# Designing a nanobody against a Providencia HEAT repeat protein

The target is a HEAT repeat domain-containing protein from Providencia, possibly a single domain of it: MDKVIVGMLTKLTFRVNDEIKIAAISALGDFKATIEYNDAIIRIIDLCQDPNKEVAVSAINTLSKLSIYFLHSSLPKH

The starting binder is a nanobody of 123 residues: QVQLQESGGGLVQAGGSLRLSCTASGRTSILNVMGWFRQAPGKEREFVATVALDDGRTDYADSVKGRFTISRDNAKNTVYLQMNSLKPEDTAVYYCAASVILMRRGEEYYAYWGQGTQVTVSS

This is the structural model for those sequences.
Amino acid sequence: MDKVIVGMLTKLTFRVNDEIKIAAISALGDFKATIEYNDAIIRIIDLCQDPNKEVAVSAINTLSKLSIYFLHSSLPKH
Amino acid sequence: QVQLQESGGGLVQAGGSLRLSCTASGRTSILNVMGWFRQAPGKEREFVATVALDDGRTDYADSVKGRFTISRDNAKNTVYLQMNSLKPEDTAVYYCAASVILMRRGEEYYAYWGQGTQVTVSS
Repeated sequence: MDKVIVGMLTKLTFRVNDEIKIAAISALGDFKATIEYNDAIIRIIDLCQDPNKEVAVSAINTLSKLSIYFLHSSLPKH
Repeated sequence: QVQLQESGGGLVQAGGSLRLSCTASGRTSILNVMGWFRQAPGKEREFVATVALDDGRTDYADSVKGRFTISRDNAKNTVYLQMNSLKPEDTAVYYCAASVILMRRGEEYYAYWGQGTQVTVSS
């Protein structure tokens, strides 16, 4: 699962409330399927530049967690 | 924000060749994959070819394998589609596409799109 959950979490990152944003960002990072969706990854990258430092740090940490699942694009060709 | 600009389309006789180019501008450092789709009149847009920007791995639709070659020039943020042995059925609008995720064939996996360039192969 998937598309519905990742889509919902991504949508929650657009809410005005920063606590909701942070919760959604963190949840995306705990869900391997997140790496299958451009919208989710692009949104997390954008949030790394969020004016609220806590949101930005959460996004950076979440990208770090997800990066291990990107091995196909970075590592397997060794 | 990423913008894609295609060039190189045109009219060519069957058996001929064309080379398409697509240059990415803007926030290009986030891109993992670039490639080409095409749409013939009255048909759905279909996968043609992609290249991984990190290591140059490629993927081709069966219908173009052996005739089309995709390549990249990362210094220019550009990918090329060399189209040889063109057939009338290759006639379509060719779209450049880009993605930040892993290489996939479905158009739903591509976040950025060019405006398209027309390729017409006459018999």

The site is mostly helical. It includes the target's stretch from Ala33 to Asp46, which mixes isoleucines with polar and acidic residues, a helix running through Leu63, Phe70 and Ser74, and the loop from Leu75 to Lys77. Nanobody residues are numbered sequentially along the chain, not by an antibody scheme.

Every structure and binding effect described here is a computational prediction, not a measurement. Each candidate is made from the working design, the best so far, and compared with it. At the outset that is the starting nanobody, which cannot be placed on the target with any confidence.

## The three CDR loops

M103L is predicted to be unfavorable for binding. It exchanges a flexible hydrophobic side chain in the binder's CDR3 for a branched one. Neither version settles into a reliable pose, so there are no contacts to explain the decline, and Met103 stays.

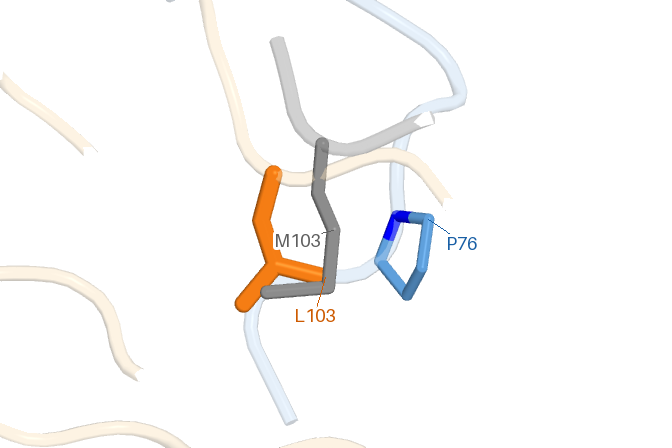
M103L near the target's Pro76, with the old side chain in gray, the new one in orange and target residues in blue. Throughout, dashed lines are the polar contacts of just the one model drawn; the discussion ignores those that don't recur across predictions.

If we introduce R27K/D55N/S99Y, we can expect looser binding. The mutations keep a positive charge in CDR1, remove a negative one from CDR2 and add an aromatic ring to CDR3. The pose remains uncertain and no single mutation can be blamed. None is kept.

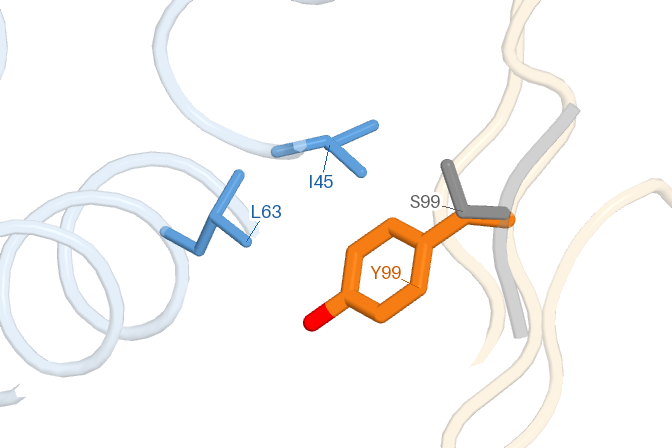
S99Y near the target's Ile45 and Leu63, with the old binder laid onto the new pose.

Against the working design, D54L is predicted to make a better binder. The nanobody now has a discernible pose, yet Leu54 in CDR2 makes no lasting contact with the target. The benefit may be indirect, through the lost charge or a change in loop shape. D54L is carried forward.

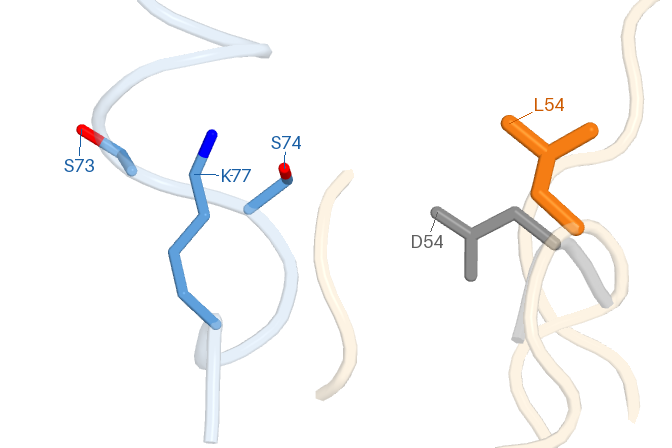
D54L with the target's Ser73, Ser74 and Lys77.

S99K/I101W/L102G is predicted to be strongly favorable for binding. The pose shifts, and all three CDR3 positions change partners. Ser99 had a hydrogen bond to the target's Asn38, whereas Lys99 forms a salt bridge with Glu36. Ile101 lay against the polar Glu36 and Asn38, whereas Trp101 nestles among Ile35, Ile41, Leu63, Leu66, Ser67 and Phe70, a largely hydrophobic pocket suited to a broad ring. Leu102 rested on Phe70 and Ser73, whereas Gly102 makes a backbone-to-backbone hydrogen bond with Ile35.

Elsewhere, the binder's Ile30 moves from the target's Ile45 to Ile42, and its Val33 and Arg57 reach Phe70. Its Arg104 gives up a salt bridge with Glu36, and its Tyr112 loses its packing against Ile42. This candidate cannot apportion the credit, and all three mutations enter the working design.

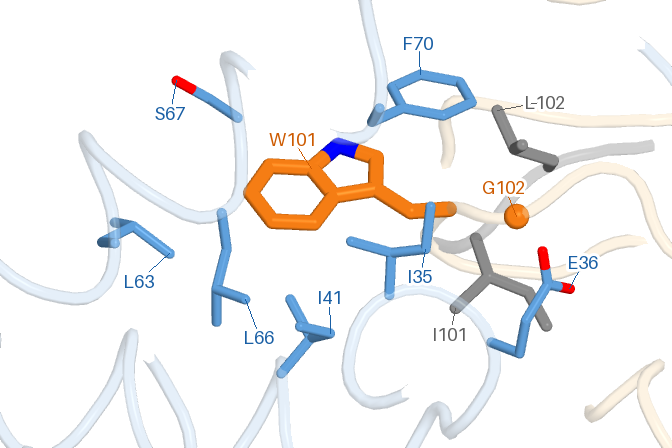
I101W/L102G with the target's Ile35, Glu36, Ile41, Leu63, Leu66, Ser67 and Phe70.

## The flanks of the site

If we introduce I30W, the prediction is looser binding. Ile30 in CDR1 sits against the target's Ile42, while the tryptophan lies on Ile45 instead. The larger ring trades one hydrophobic contact for another, and perhaps fits this helix surface less well. Ile30 stays.

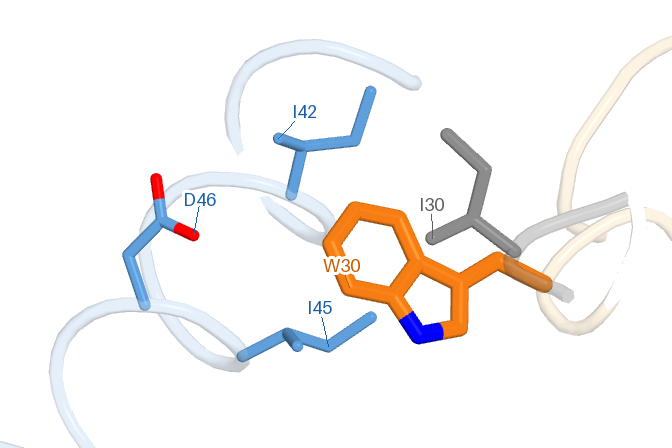
I30W beside the target's Ile42, Ile45 and Asp46.

Against the working design, M103L is predicted to leave binding about unchanged. Both residues hydrogen-bond to the target's Glu36 through their backbone and lean on Phe70 and Leu75. Leucine also touches Ser73, while the binder's Arg57 loses its hydrogen bond to that serine. In this pose either hydrophobic side chain seems to serve, and methionine is retained.

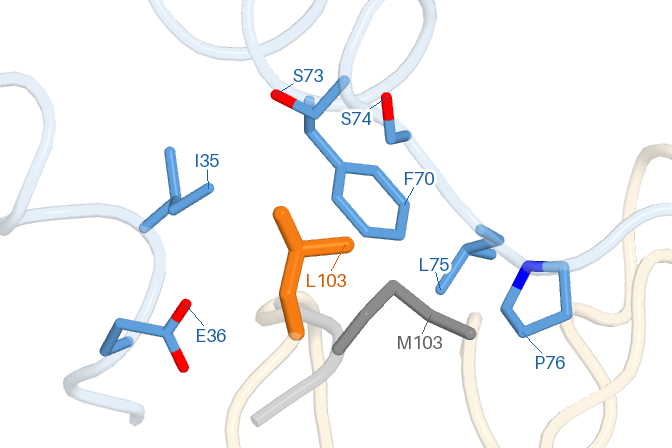
M103L among the target's Glu36, Phe70, Ser73 and Leu75.

R104I is unfavorable for predicted binding. Arg104 in CDR3 forms a salt bridge with the target's Asp2 and a hydrogen bond with Tyr37. Isoleucine preserves the backbone hydrogen bond and packing at Glu36 but can make neither of those side-chain bonds, which probably accounts for the loss. Arg104 stays.

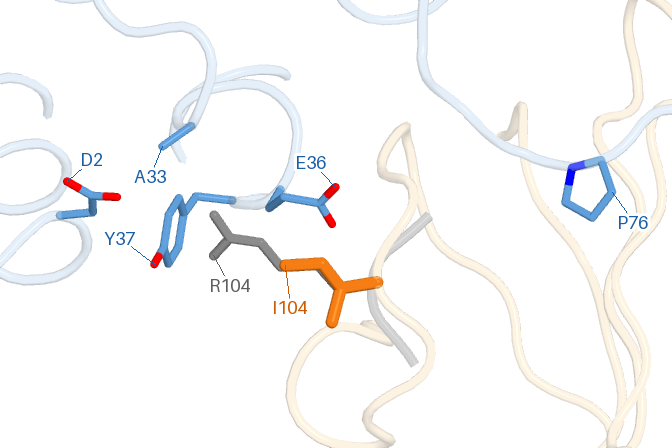
R104I with the target's Asp2, Glu36 and Tyr37.

If we introduce D55G, we can expect tighter binding. Asp55 has no persistent target contact, and Gly55 only grazes Ser74, Leu75 and Pro76. The larger change is in its CDR2 neighbors: Ala52 and Arg57 now rest on the target's Ser74, and Arg57 pairs with it backbone to backbone. In exchange, Arg57 loses its earlier hydrogen bonds to Phe70 and Ser73, and the binder's Met103 leaves Phe70. A small, flexible residue plausibly lets CDR2 lie closer to the end of the helix. D55G joins the working design.

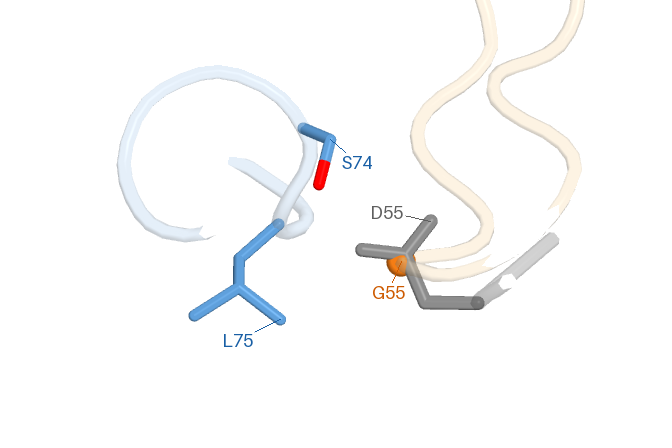
D55G next to the target's Ser74 and Leu75.

## CDR1 and the center of the interface

Against the working design, N32A/W101I/M103L is predicted to make a much poorer binder. Before the change, the binder's Asn32 touches the target's Phe70, Trp101 fills the hydrophobic pocket, and Met103 contacts Glu36 and Ser73. Afterward there is no dependable pose. Shrinking Trp101 is a plausible cause, though this candidate does not isolate it. All three mutations are dropped.

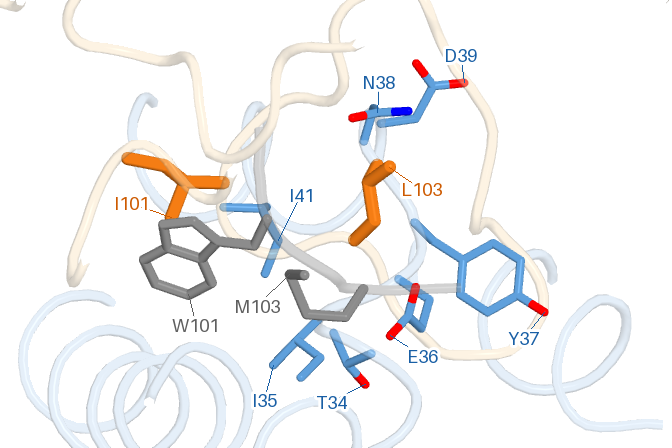
W101I/M103L laid onto the earlier design's pose, near the target's Ile35, Glu36, Asn38 and Ile41.

R27V is predicted to be roughly neutral for binding. Arg27 in CDR1 has a salt bridge with the target's Asp46, and valine finds no regular partner. The binder's Ile30 also slips off Ile42, while its Gly56 gains a backbone hydrogen bond with Ser74. The salt bridge may be worth little at this edge of the site, or the new bond may compensate. With no gain, Arg27 stays.

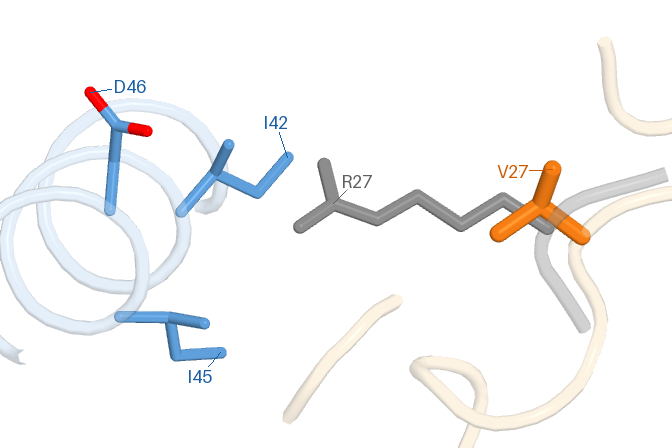
R27V near the target's Ile42, Ile45 and Asp46.

If we introduce I30D/N32Y/R104H, the prediction is far looser binding. The mutations put a charge where Ile30 meets the target's Ile42, add bulk where Asn32 meets Phe70, and shorten the side chain that reaches Asp2 and Tyr37. The pose becomes unreliable. Each change could contribute, and none is kept.

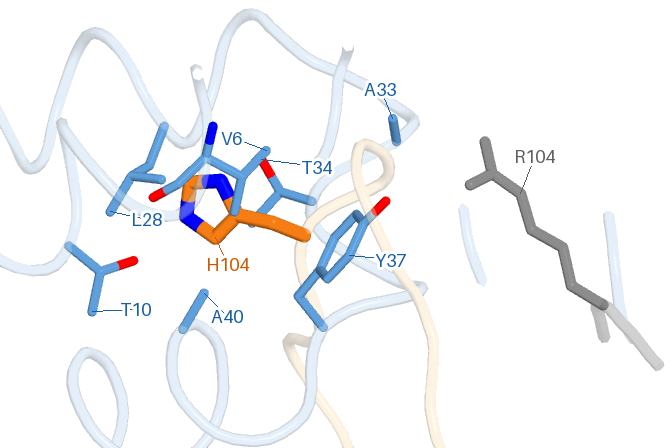
R104H laid onto the earlier design's pose, near the target's Ala33, Thr34 and Tyr37.

Against the working design, W101I alone is predicted to make a much poorer binder. The nanobody again has no trustworthy placement, so this mutation is enough to reproduce the kind of loss seen with N32A/W101I/M103L. Isoleucine is hydrophobic, but probably too small to span the target's pocket from Ile35 and Ile41 across to Leu63 and Phe70. Trp101 stays.

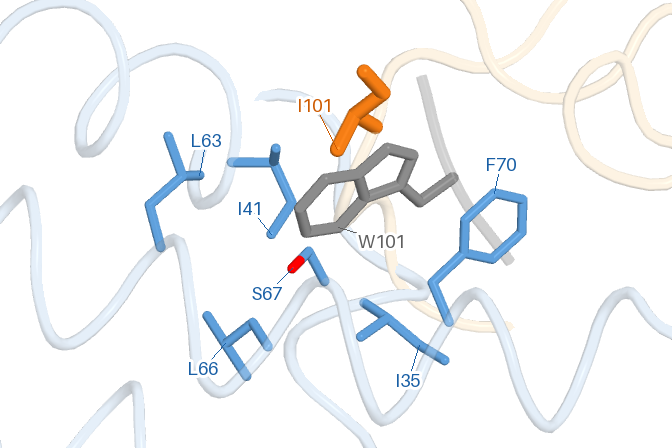
W101I laid onto the earlier design's pose, among the target's Ile35, Ile41, Leu63, Leu66, Ser67 and Phe70.

## The CDR2 turn and the end of CDR3

G55L/G56P/Y112M is predicted to be strongly unfavorable for binding. The binder's two glycines lightly touch the target around Ser74, and its Tyr112 just brushes Ile42. With the mutations, no clear pose remains. Leucine and proline could crowd and stiffen the CDR2 turn, but their effect cannot be separated from that of Y112M. The working design stands.

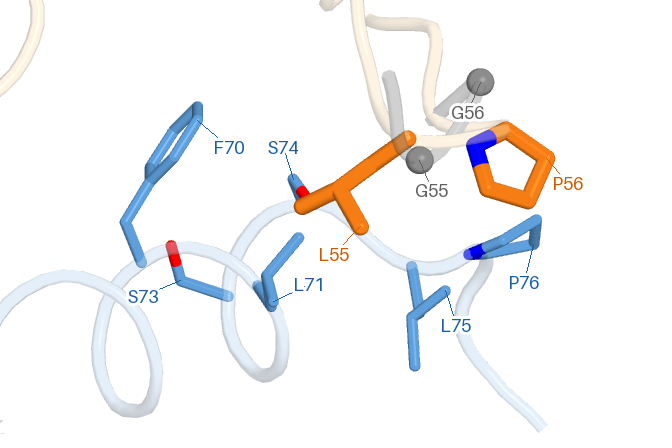
G55L/G56P laid onto the earlier design's pose, near the target's Ser74, Leu75 and Pro76.

If we introduce Y112I, we can expect much looser binding. The pose is no longer well defined, which the faint contact between Tyr112 and the target's Ile42 does not explain. The tyrosine may support the shape of CDR3 from within the nanobody, and it is retained.

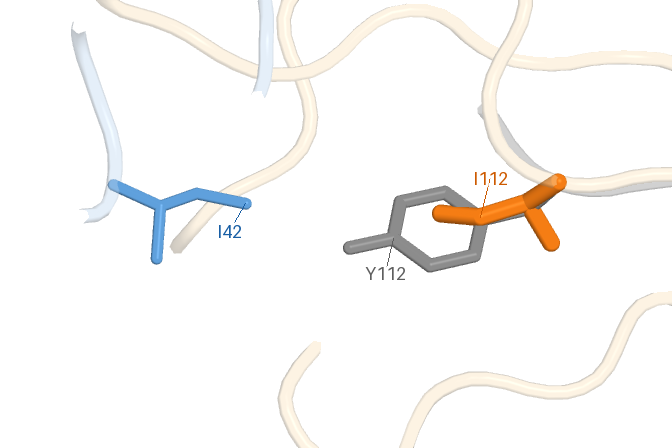
Y112I laid onto the earlier design's pose, beside the target's Ile42.

## CDR3 along Ile35 to Asn38

Against the working design, Y109F is predicted to make a poorer binder. Either ring lies on the target's Glu36 and Tyr37, and the backbone hydrogen bond to Asn38 survives. However, the binder's Arg104 loses its bonds to Asp2 and Tyr37, even as Met103 regains Phe70. The tyrosine hydroxyl may help hold Arg104 in position. Tyr109 stays.

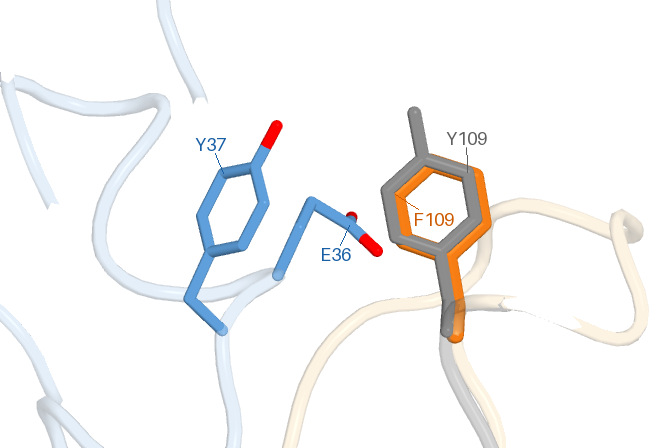
Y109F against the target's Glu36 and Tyr37.

K99I is strongly unfavorable for predicted binding. Isoleucine cannot replace the salt bridge from Lys99 to the target's Glu36, and the nanobody can no longer be placed with confidence. This suggests that the charge pair helps anchor CDR3, and Lys99 is kept.

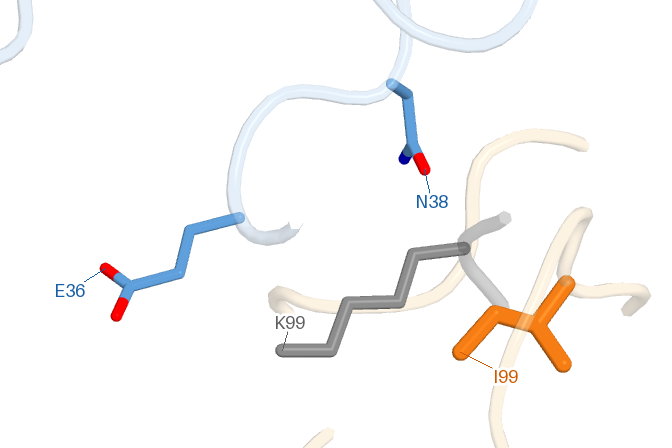
K99I near the target's Glu36 and Asn38.

If we introduce G102L, the prediction is far looser binding. Gly102 brings the binder's backbone close enough to hydrogen-bond with that of the target's Ile35. Restoring leucine leaves no convincing pose. With Trp101 in the pocket, the loop probably has no room for that side chain, or needs a bend that glycine makes more easily. Gly102 stays.

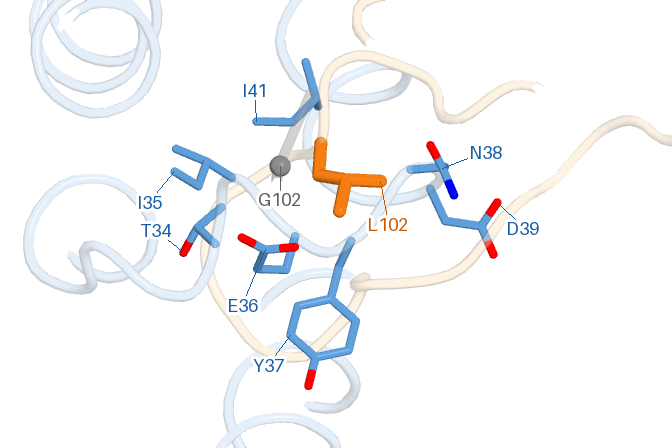
G102L laid onto the earlier design's pose, near the target's Ile35, Glu36 and Asn38.

Against the working design, W101N is predicted to make a much poorer binder. A pose survives, but asparagine touches only the target's Ile35 and Phe70, losing Ile41, Leu63, Leu66 and Ser67. Since both a smaller polar residue and a smaller hydrophobic one fare badly here, filling the pocket appears to matter. Trp101 is retained.

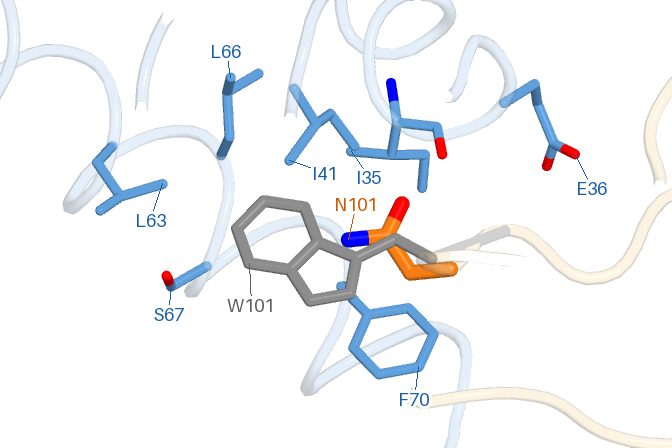
W101N among the target's Ile35, Ile41, Leu63, Leu66, Ser67 and Phe70.

## The whole interface

The best design overall carries D54L/D55G/S99K/I101W/L102G. It is predicted to bind far better than the starting nanobody, with moderate confidence in the modelled interface.

Its sequence is: QVQLQESGGGLVQAGGSLRLSCTASGRTSILNVMGWFRQAPGKEREFVATVALLGGRTDYADSVKGRFTISRDNAKNTVYLQMNSLKPEDTAVYYCAAKVWGMRRGEEYYAYWGQGTQVTVSS

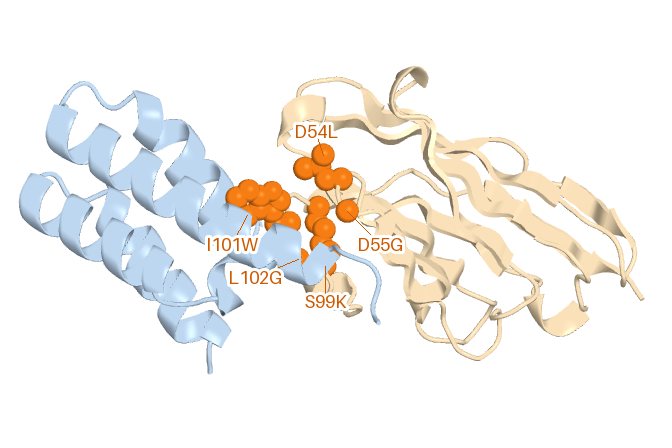
The final complex, with the target in pale blue, the binder in pale orange and side chains that differ from the start as orange spheres.

The predictions favor a binder anchored by CDR3. They call for a large aromatic residue, Trp101, in the target's pocket of Ile35, Ile41, Leu63, Leu66, Ser67 and Phe70. Beside it they favor a positive Lys99 for the target's Glu36 and a glycine at 102 for backbone pairing with Ile35. The binder's Val100, Met103, Arg104 and Tyr109 add backbone hydrogen bonds to Glu36 and Asn38. Arginine is preferred at 104, where it reaches the target's Asp2 and Tyr37, and tyrosine at both 109 and 112.

Around this core, the predictions favor a modest hydrophobic side chain at binder position 30 against the target's Ile42. In CDR2 they prefer leucine at 54 and glycine at 55 to the original aspartates, with the loop lying against Ser74, although this leaves the binder's Arg57 near the like charge of the target's Lys77. Position 27 tolerates valine, and position 103 accepts methionine or leucine once the pose is established.

The changes to avoid, by these predictions, are shrinking Trp101, adding bulk at 30 or 102, replacing Lys99 or Arg104 with a hydrophobic residue, and removing the hydroxyl of Tyr109 or the ring of Tyr112.